# Designing a minibinder against UPF0102 protein BURKHO8Y_240212

The target is UPF0102 protein BURKHO8Y_240212 from Burkholderiales.

Target sequence: MSKSLGDAFEAHALHYLERQRMRLVARNVRCRGGEIDLVMMDERGALVFVEVRARKGRGFADAATSIGVTKRERLVRAAQHYLATWRGALPACRFDVIAFDAGRIRWLPDAFRADES

Starting binder: QKKFRLVKVLKIKAEKIGDNTYRLTIYFLDLDGEEEELTMEFLSKKDLDEFKSAIENEYIFAYIQ

Predicted starting complex, target first:
């Protein structure tokens, strides 16, 4: 996937979530073996780790249902590294997916839990 | 039950990488003594500086399941 196309999907997802009254905390969080596209804070103070997905072809499950075990493990790993830098009491956390599928944006709150594999 | 452990921050690097994009890189020792690297991006210098100042004092808590 070209960098500029992926950046456009991320920008769209960010603006969508901001319209849902979330604020951006950080983006492109990376560690060895892990990455998070967006880290958002919701209105209640929860940290929301967001994976942005877009399907390019046909014949596969939609973008949300195609997130595999390896991708979930990478997201969880990066979230753990990010939370290692958190000062004070840990906030509530969750993992959301923003999927661009069939020309539409789908927001899947709480798409999976860290202990699911 | 959540547990916190101290990890040692070795180095923090901040850089501007675009018009309104800033990267923070944190180098630290994990609990096994392995060097780890964490990078993240911010869309304002204010947000980067705020995060950086929160971690500059040598130790951070690590979340362990």
């Amino acid at each position: 996937m070209s960098k500029s196309l992926g950046d456009a999907f991320e920008a769209h997802a960010l603006h969508y979530l901001e319209r849902q009254r979330m604020r951006l905390v950080a983006r492109n969080v990376r560690c060895r073996g892990g990455e998070i596209d967006l880290v958002m804070m919701d209105e209640r103070g929860a940290l929301v780790f967001v994976e942005v997905r877009a399907r390019k072809g046909r014949g596969f499950a939609d973008a949300a249902t195609s997130i595999g075990v390896t991708k979930r493990e990478r997201l969880v790993r990066a979230a753990q590294h990010y939370l290692a830098t958190w000062r004070g009491a840990l906030p509530a956390c969750r993992f959301d997916v923003i999927a661009f599928d069939a020309g539409r944006i789908r927001w899947l709150p709480d798409a999976f839990r860290a202990d699911e594999s | 039950q959540k547990k916190f452990r101290l990890v040692k921050v070795l180095k923090i690097k901040a850089e501007k990488i675009g018009d309104n994009t800033y990267r923070l890189t944190i180098y630290f020792l994990d609990l096994d003594g392995e060097e780890e690297e964490l990078t993240m991006e911010f869309l304002s210098k204010k947000d980067l500086d705020e995060f950086k100042s929160a971690i500059e004092n040598e130790y951070i808590f690590a979340y362990i399941q």

Every structure and binding outcome described here is a computational prediction, not a measurement.

## The binder's loops and the rim of the site

The first candidate changes the binder's Leu43 to Phe and Tyr63 to Phe, and is predicted to weaken binding. Leu43, in a loop, rests against the target's Leu24 and Arg27. Phe keeps both and reaches Leu14, while Phe63 finds the target's Gln80. The added contacts do not explain the loss, and the starting binder remains the working design.

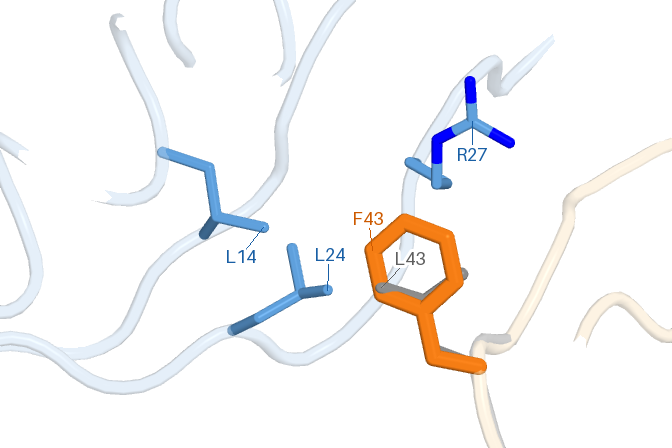
Leu43 to Phe beside Leu14, Leu24 and Arg27, with the old side chain gray, the new one orange and target residues blue. Here and below, any dashes link polar atoms that lie close in one sampled model; only those that persist from model to model count as bonds in the text.

With Ser53 to Ala and Gln65 to Thr, predicted binding is essentially unchanged. Ser53, on the binder's helix, only grazes the target's Arg87, and Ala loses even that. Position 65 has no lasting contact either way. Both seem peripheral, and neither edit is kept.

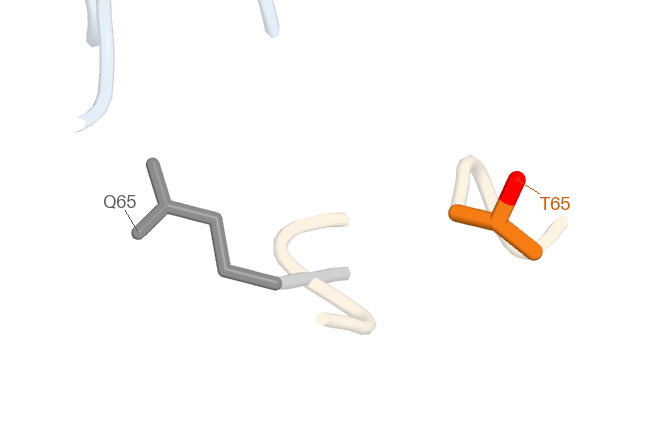
Gln65 to Thr, with the old binder laid onto the new pose and no target residue close enough to draw.

Glu36 to Tyr together with Ile60 to Trp is predicted to weaken binding. Glu36, on the binder's third strand, forms a salt bridge with the target's Arg32, whereas the uncharged Tyr merely brushes His81. Trp60 loses Ile's light touch on the target's Ala84, though the binder's Tyr63 gains Gln80. The missing charge pair is a plausible cause.

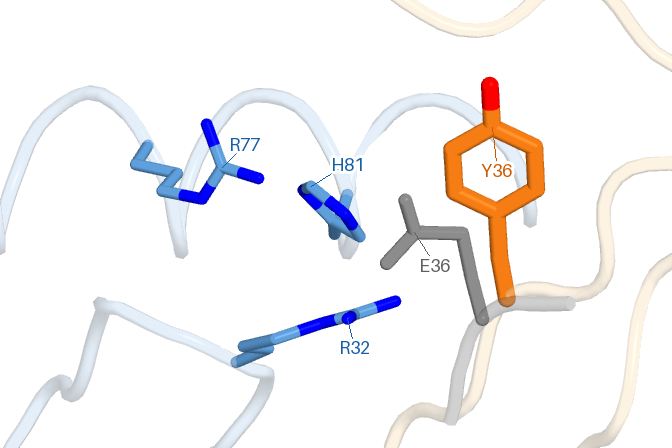
Glu36 to Tyr, with the target's Arg32, Arg77 and His81.

## The third strand and its neighbors

The next candidate takes Glu41 to Gln and Leu43 to Trp. The prediction is a sharp weakening of binding, with no reliable placement of the binder. In the working design, Glu41 pairs its backbone with the target's Arg27, forms a salt bridge with that arginine and hydrogen-bonds to Asn28. Gln removes the charge and Trp adds bulk nearby, so either could be responsible.

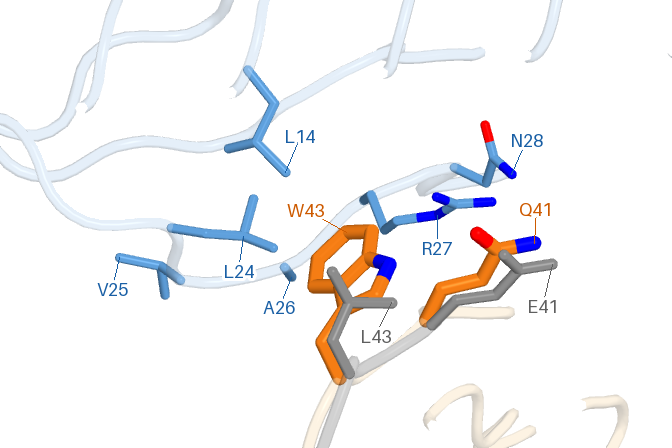
Glu41 to Gln and Leu43 to Trp, laid onto the earlier pose near the target's Leu24, Arg27 and Asn28.

Phe4 to Trp with Phe28 to Leu leaves predicted binding about where it was. Phe28, on the second strand, lies against the target's His81, and the smaller Leu only skims His81 and Thr85. Meanwhile Trp4 reaches the target's Leu90 from a previously unengaged loop position, and the binder's Glu36 settles against Arg32. Gains and losses may cancel, and the edits are dropped.

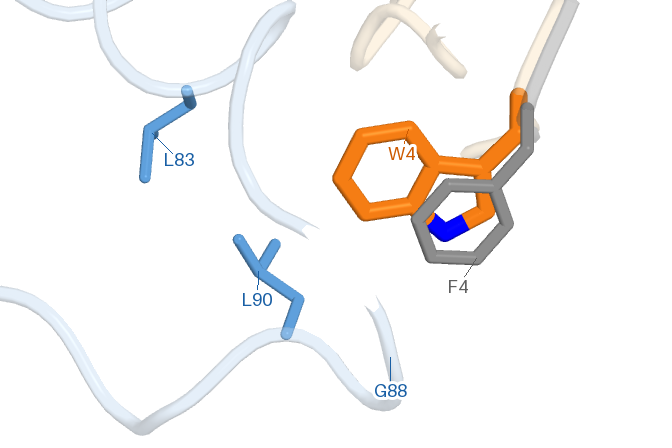
Phe4 to Trp, with the target's Leu83, Gly88 and Leu90.

Changing Phe28 to Thr and Phe42 to Leu is predicted to weaken binding severely. The model can no longer place the binder with confidence. The original rings cover the target's His81 and Ala26, respectively, and shrinking both probably removes too much nonpolar surface.

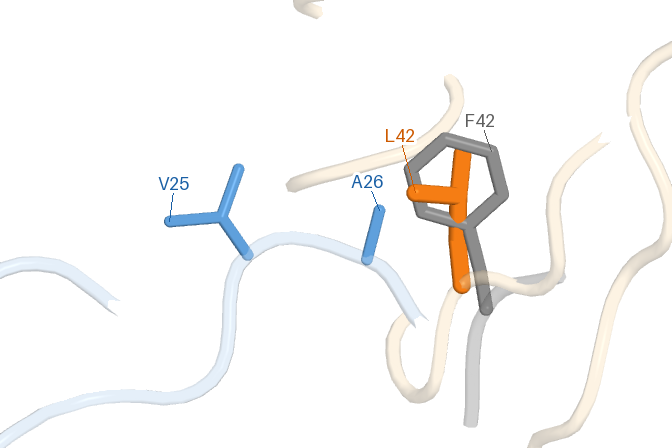
Phe42 to Leu, with the target's Val25 and Ala26.

For Leu38 to Ala plus Phe61 to Lys, predicted binding also falls steeply, and the bound arrangement becomes uncertain. Leu38 leans from the third strand onto the target's His81, a gap that a methyl group would struggle to span. Loop residue Phe61 has no consistent target contact, although a charge there could disturb the binder itself.

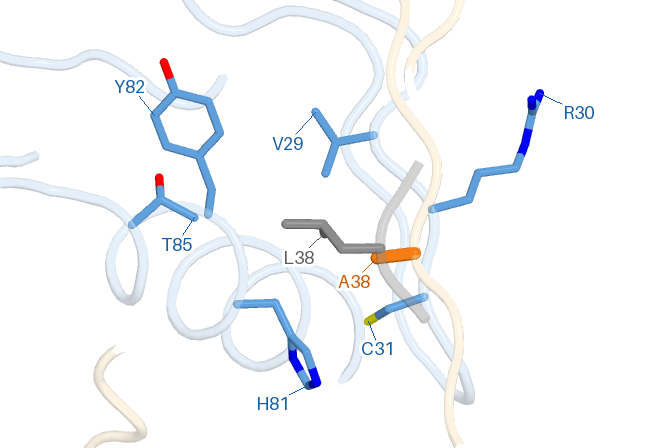
Leu38 to Ala, with target residues including Val29, His81 and Tyr82.

Glu36 to Tyr returns alongside Leu38 to Phe, and the pair is predicted to weaken binding. Phe38 keeps the target's His81 and spreads onto Val29, Arg30, Cys31 and Tyr82. Tyr36 now lies along Arg32 and hydrogen-bonds to it. The broader contact may fail to repay the lost salt bridge, or the new ring may fit awkwardly.

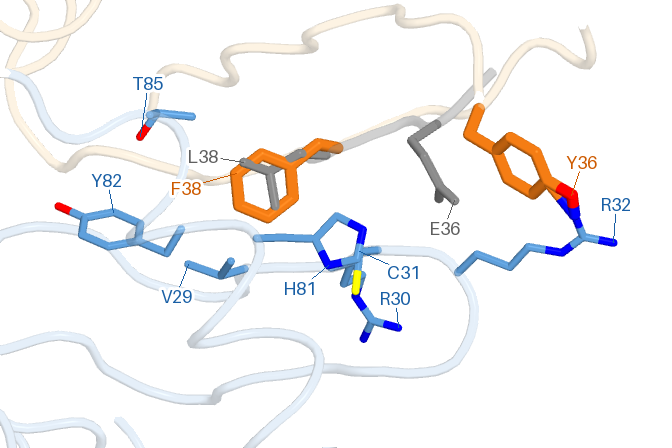
Leu38 to Phe and Glu36 to Tyr, with target residues including Val29, Arg32, His81 and Tyr82.

Weaker binding is predicted for Phe42 to Val with Phe61 to Ile. The short Val gives up the target's Ala26 and only just reaches Val25. Ile61 gains a backbone hydrogen bond with the target's Ala84, which apparently does not compensate.

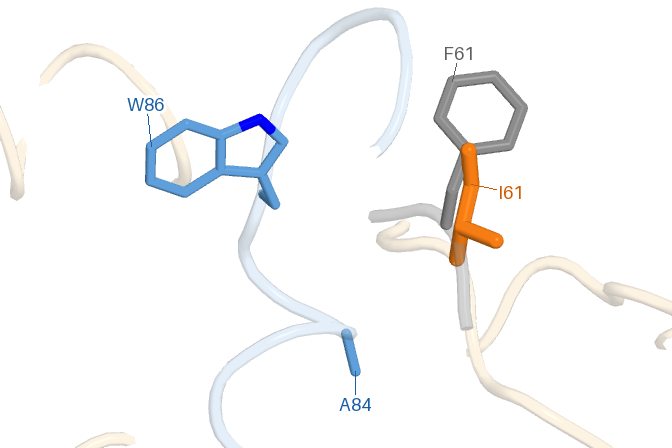
Phe61 to Ile, with the target's Ala84 and Trp86.

Leu38 to Gln and Met40 to Tyr are predicted to weaken binding greatly, leaving no dependable model of the complex. Met40 normally nestles against the target's Val29 and Tyr82, with Leu38 alongside on His81. A polar amide and a rigid ring probably suit this patch less well than the original aliphatic side chains.

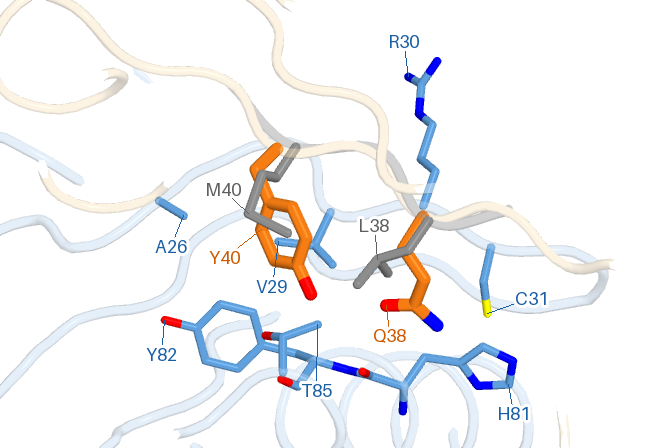
Met40 to Tyr and Leu38 to Gln, laid onto the earlier pose near the target's Val29, His81 and Tyr82.

Another candidate combines Glu37 to Met and Glu41 to Trp, with a large predicted loss of binding. Its position on the target is unresolved. Glu37 only skirts the target's Arg30, Cys31 and Arg32, so suspicion falls more on position 41, where Trp cannot form the salt bridge to Arg27.

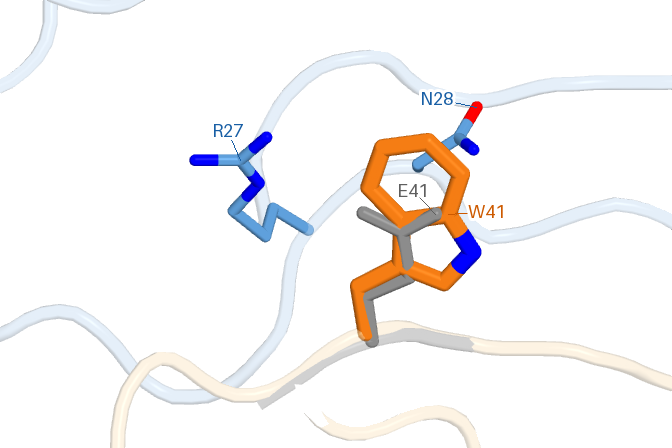
Glu41 to Trp, with the target's Arg27 and Asn28.

When Met40 goes to Glu and Phe42 to Leu, binding is predicted to weaken drastically. Again no trustworthy arrangement emerges. Glu would bring a charge against the target's Val29 and Tyr82, where shedding its water should be costly, and Leu offers less cover for Ala26.

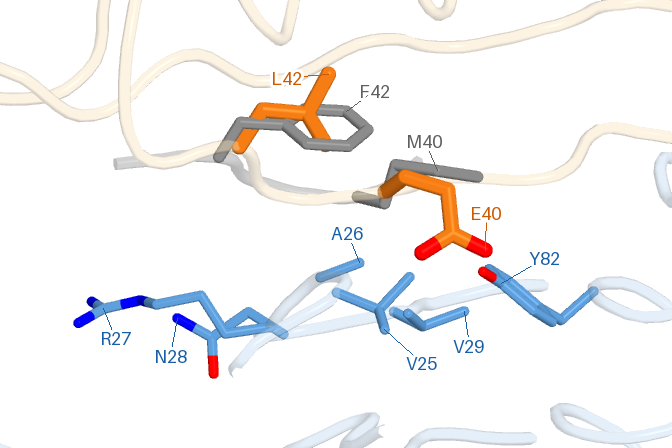
Met40 to Glu and Phe42 to Leu, laid onto the earlier pose near the target's Ala26, Val29 and Tyr82.

Phe28 to Tyr with Glu41 to Lys is predicted to weaken binding markedly, and the docking is too uncertain to interpret. Tyr adds just a hydroxyl to the ring that faces the target's His81. Lys puts a positive charge by the target's Arg27, likely turning attraction into repulsion.

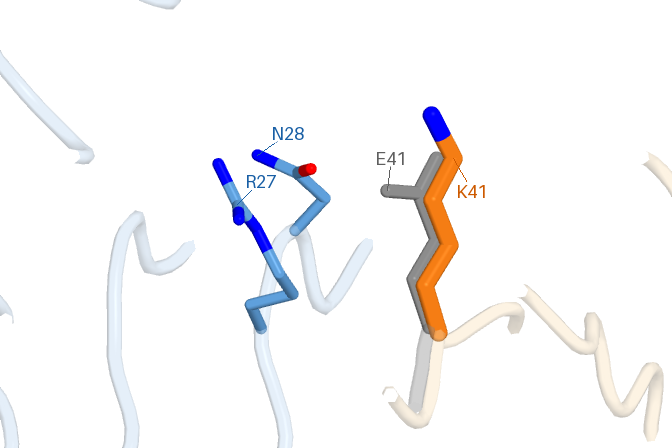
Glu41 to Lys, with the target's Arg27 and Asn28.

## The target's helix and the adjoining strand

Leu6 to Ile together with Ala54 to Lys is predicted to strengthen binding. Loop position 6 makes no persistent target contact before or after. On the binder's helix, Ala54 has a backbone hydrogen bond to the target's Arg87, which Lys54 only grazes. These contacts do not account for the gain. Both edits enter the working design.

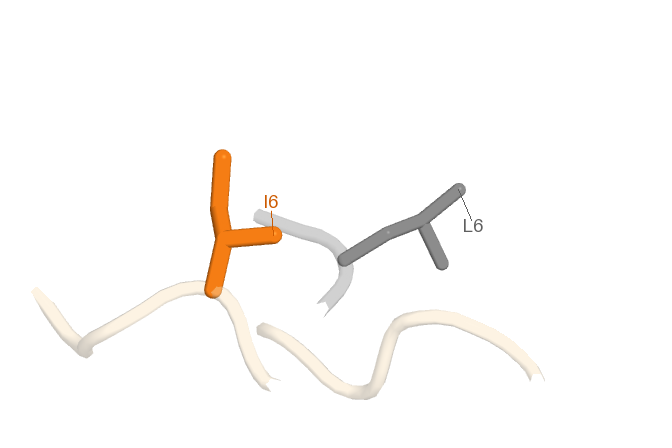
Leu6 to Ile, with no target residue close enough to draw.

On that background, Lys2 to His and Phe28 to Tyr are predicted to strengthen binding further, and both are carried forward. His2, like Lys2, stays clear of the target, while Tyr28 hydrogen-bonds to the target's His81 where Phe offered only packing. Elsewhere, the binder's Phe4 meets Arg77, Glu58 makes a backbone hydrogen bond to Arg87, and Tyr59 bonds to the backbone of Ala84.

Tyr28 is the likelier contributor, though it is not tested alone. Its acceptance here also points to Lys41 as the trouble in the earlier pairing.

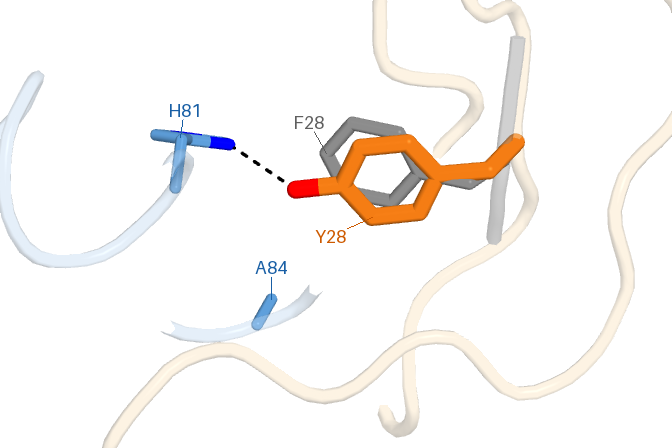
Phe28 to Tyr, with the target's His81 and Ala84.

Thr39 to Val with Glu58 to Asn is predicted to weaken binding relative to this new working design. Val39 preserves the backbone pairing with the target's Arg30, but the shorter, neutral Asn58 lets go of Arg87. The binder also loses the Tyr59 bond to Ala84 and the Glu36 contact with His81, and its own Arg23 comes close to the like-charged Arg30. A new contact from Phe42 to the target's Val25 seems too little to offset this.

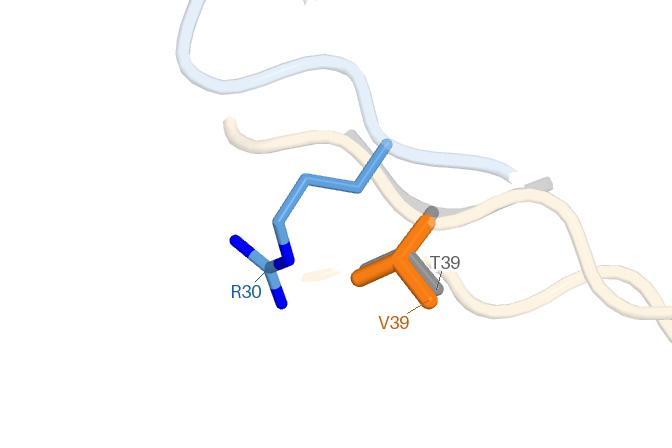
Thr39 to Val, with the target's Arg30.

A candidate carrying Phe51 to Leu and Ile55 to Ala is predicted to weaken binding substantially. From the binder's helix, Phe51 covers the target's Tyr82 and Thr85, and Ile55 also presses on Thr85. Leu hardly reaches Thr85, and Ala falls short altogether, suggesting that this face needs bulk.

The binder's Phe4, Ile6 and Leu43 also lose their contacts with Arg77, Thr85 and Arg27, respectively. A new salt bridge from Asp47 to the target's Arg23, and Ile60 settling on Ala84, do not rescue the prediction.

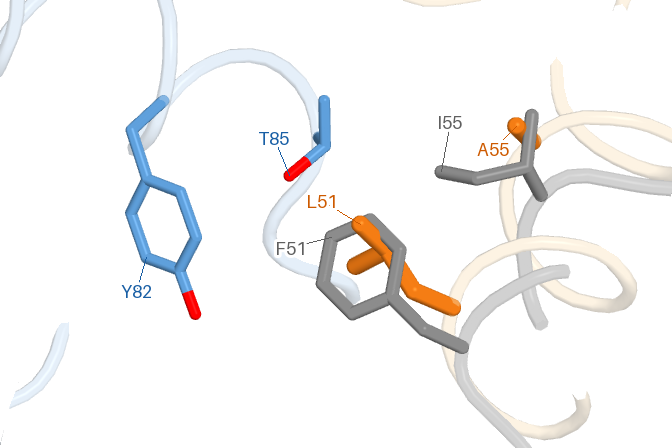
Phe51 to Leu and Ile55 to Ala, with the target's Tyr82 and Thr85.

Pairing Glu36 to Tyr with Phe42 to Val gives a large predicted weakening of binding. Tyr36 stays against the target's His81 but forfeits the Arg32 salt bridge, and Val42 only brushes Val25 and Ala26. Although the binder's Leu38 gains Val29, Phe4 loses Arg77, Phe51 loses Thr85 and Tyr59 loses its bond to Ala84. The disturbance appears to spread across the interface.

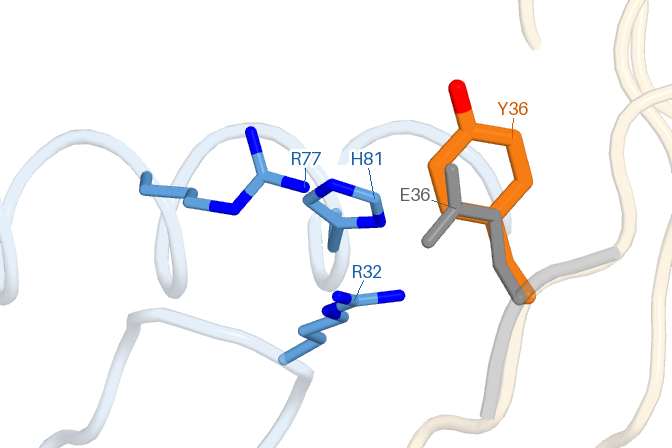
Glu36 to Tyr, with the target's Arg32, Arg77 and His81.

## What the target wants from a binder

The best design carries Lys2 to His, Leu6 to Ile, Phe28 to Tyr and Ala54 to Lys. It is predicted to bind far more strongly than the starting binder, with a confidently modelled interface.

Final binder: QHKFRIVKVLKIKAEKIGDNTYRLTIYYLDLDGEEEELTMEFLSKKDLDEFKSKIENEYIFAYIQ

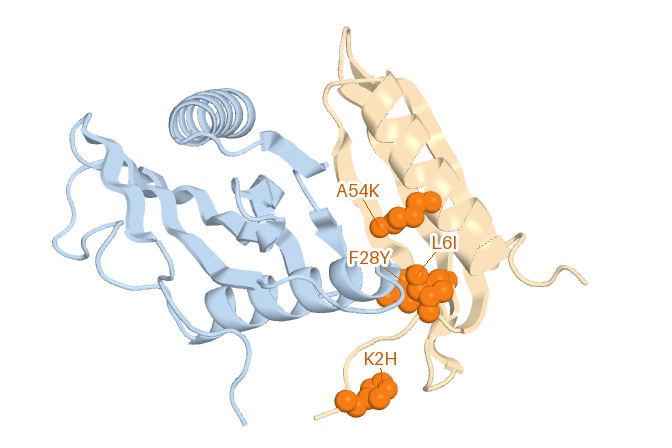
The whole final complex, with the target pale blue, the binder pale orange and the side chains that differ from the start as orange spheres.

Because edits come in pairs, the preferences at single positions are inferences. The predictions favor a binder strand that pairs through the backbones of residues 39 and 41 with the target's Arg30 and Arg27. Acidic side chains suit the target's arginines: Glu41 for Arg27, Glu36 for Arg32 and Glu58 beside Arg87.

They also favor well-fitted hydrophobic residues, with Leu38 on the target's His81, Met40 on Val29 and Tyr82, Phe42 on Ala26, and Leu43 on Leu24 and Arg27. Along the target's helix, Phe51 and Ile55 supply bulk around Thr85, supported by Phe4 and Ile6. Tyrosines at 28 and 59 add hydrogen bonds to His81 and the Ala84 backbone.

The predictions argue against removing those acidic groups, shrinking positions 38, 42, 51 or 55, or putting polar side chains at 38 and 40. Extra bulk is no guarantee either: candidates with Phe at 38 or 43 touch more of the target yet are predicted to bind more weakly.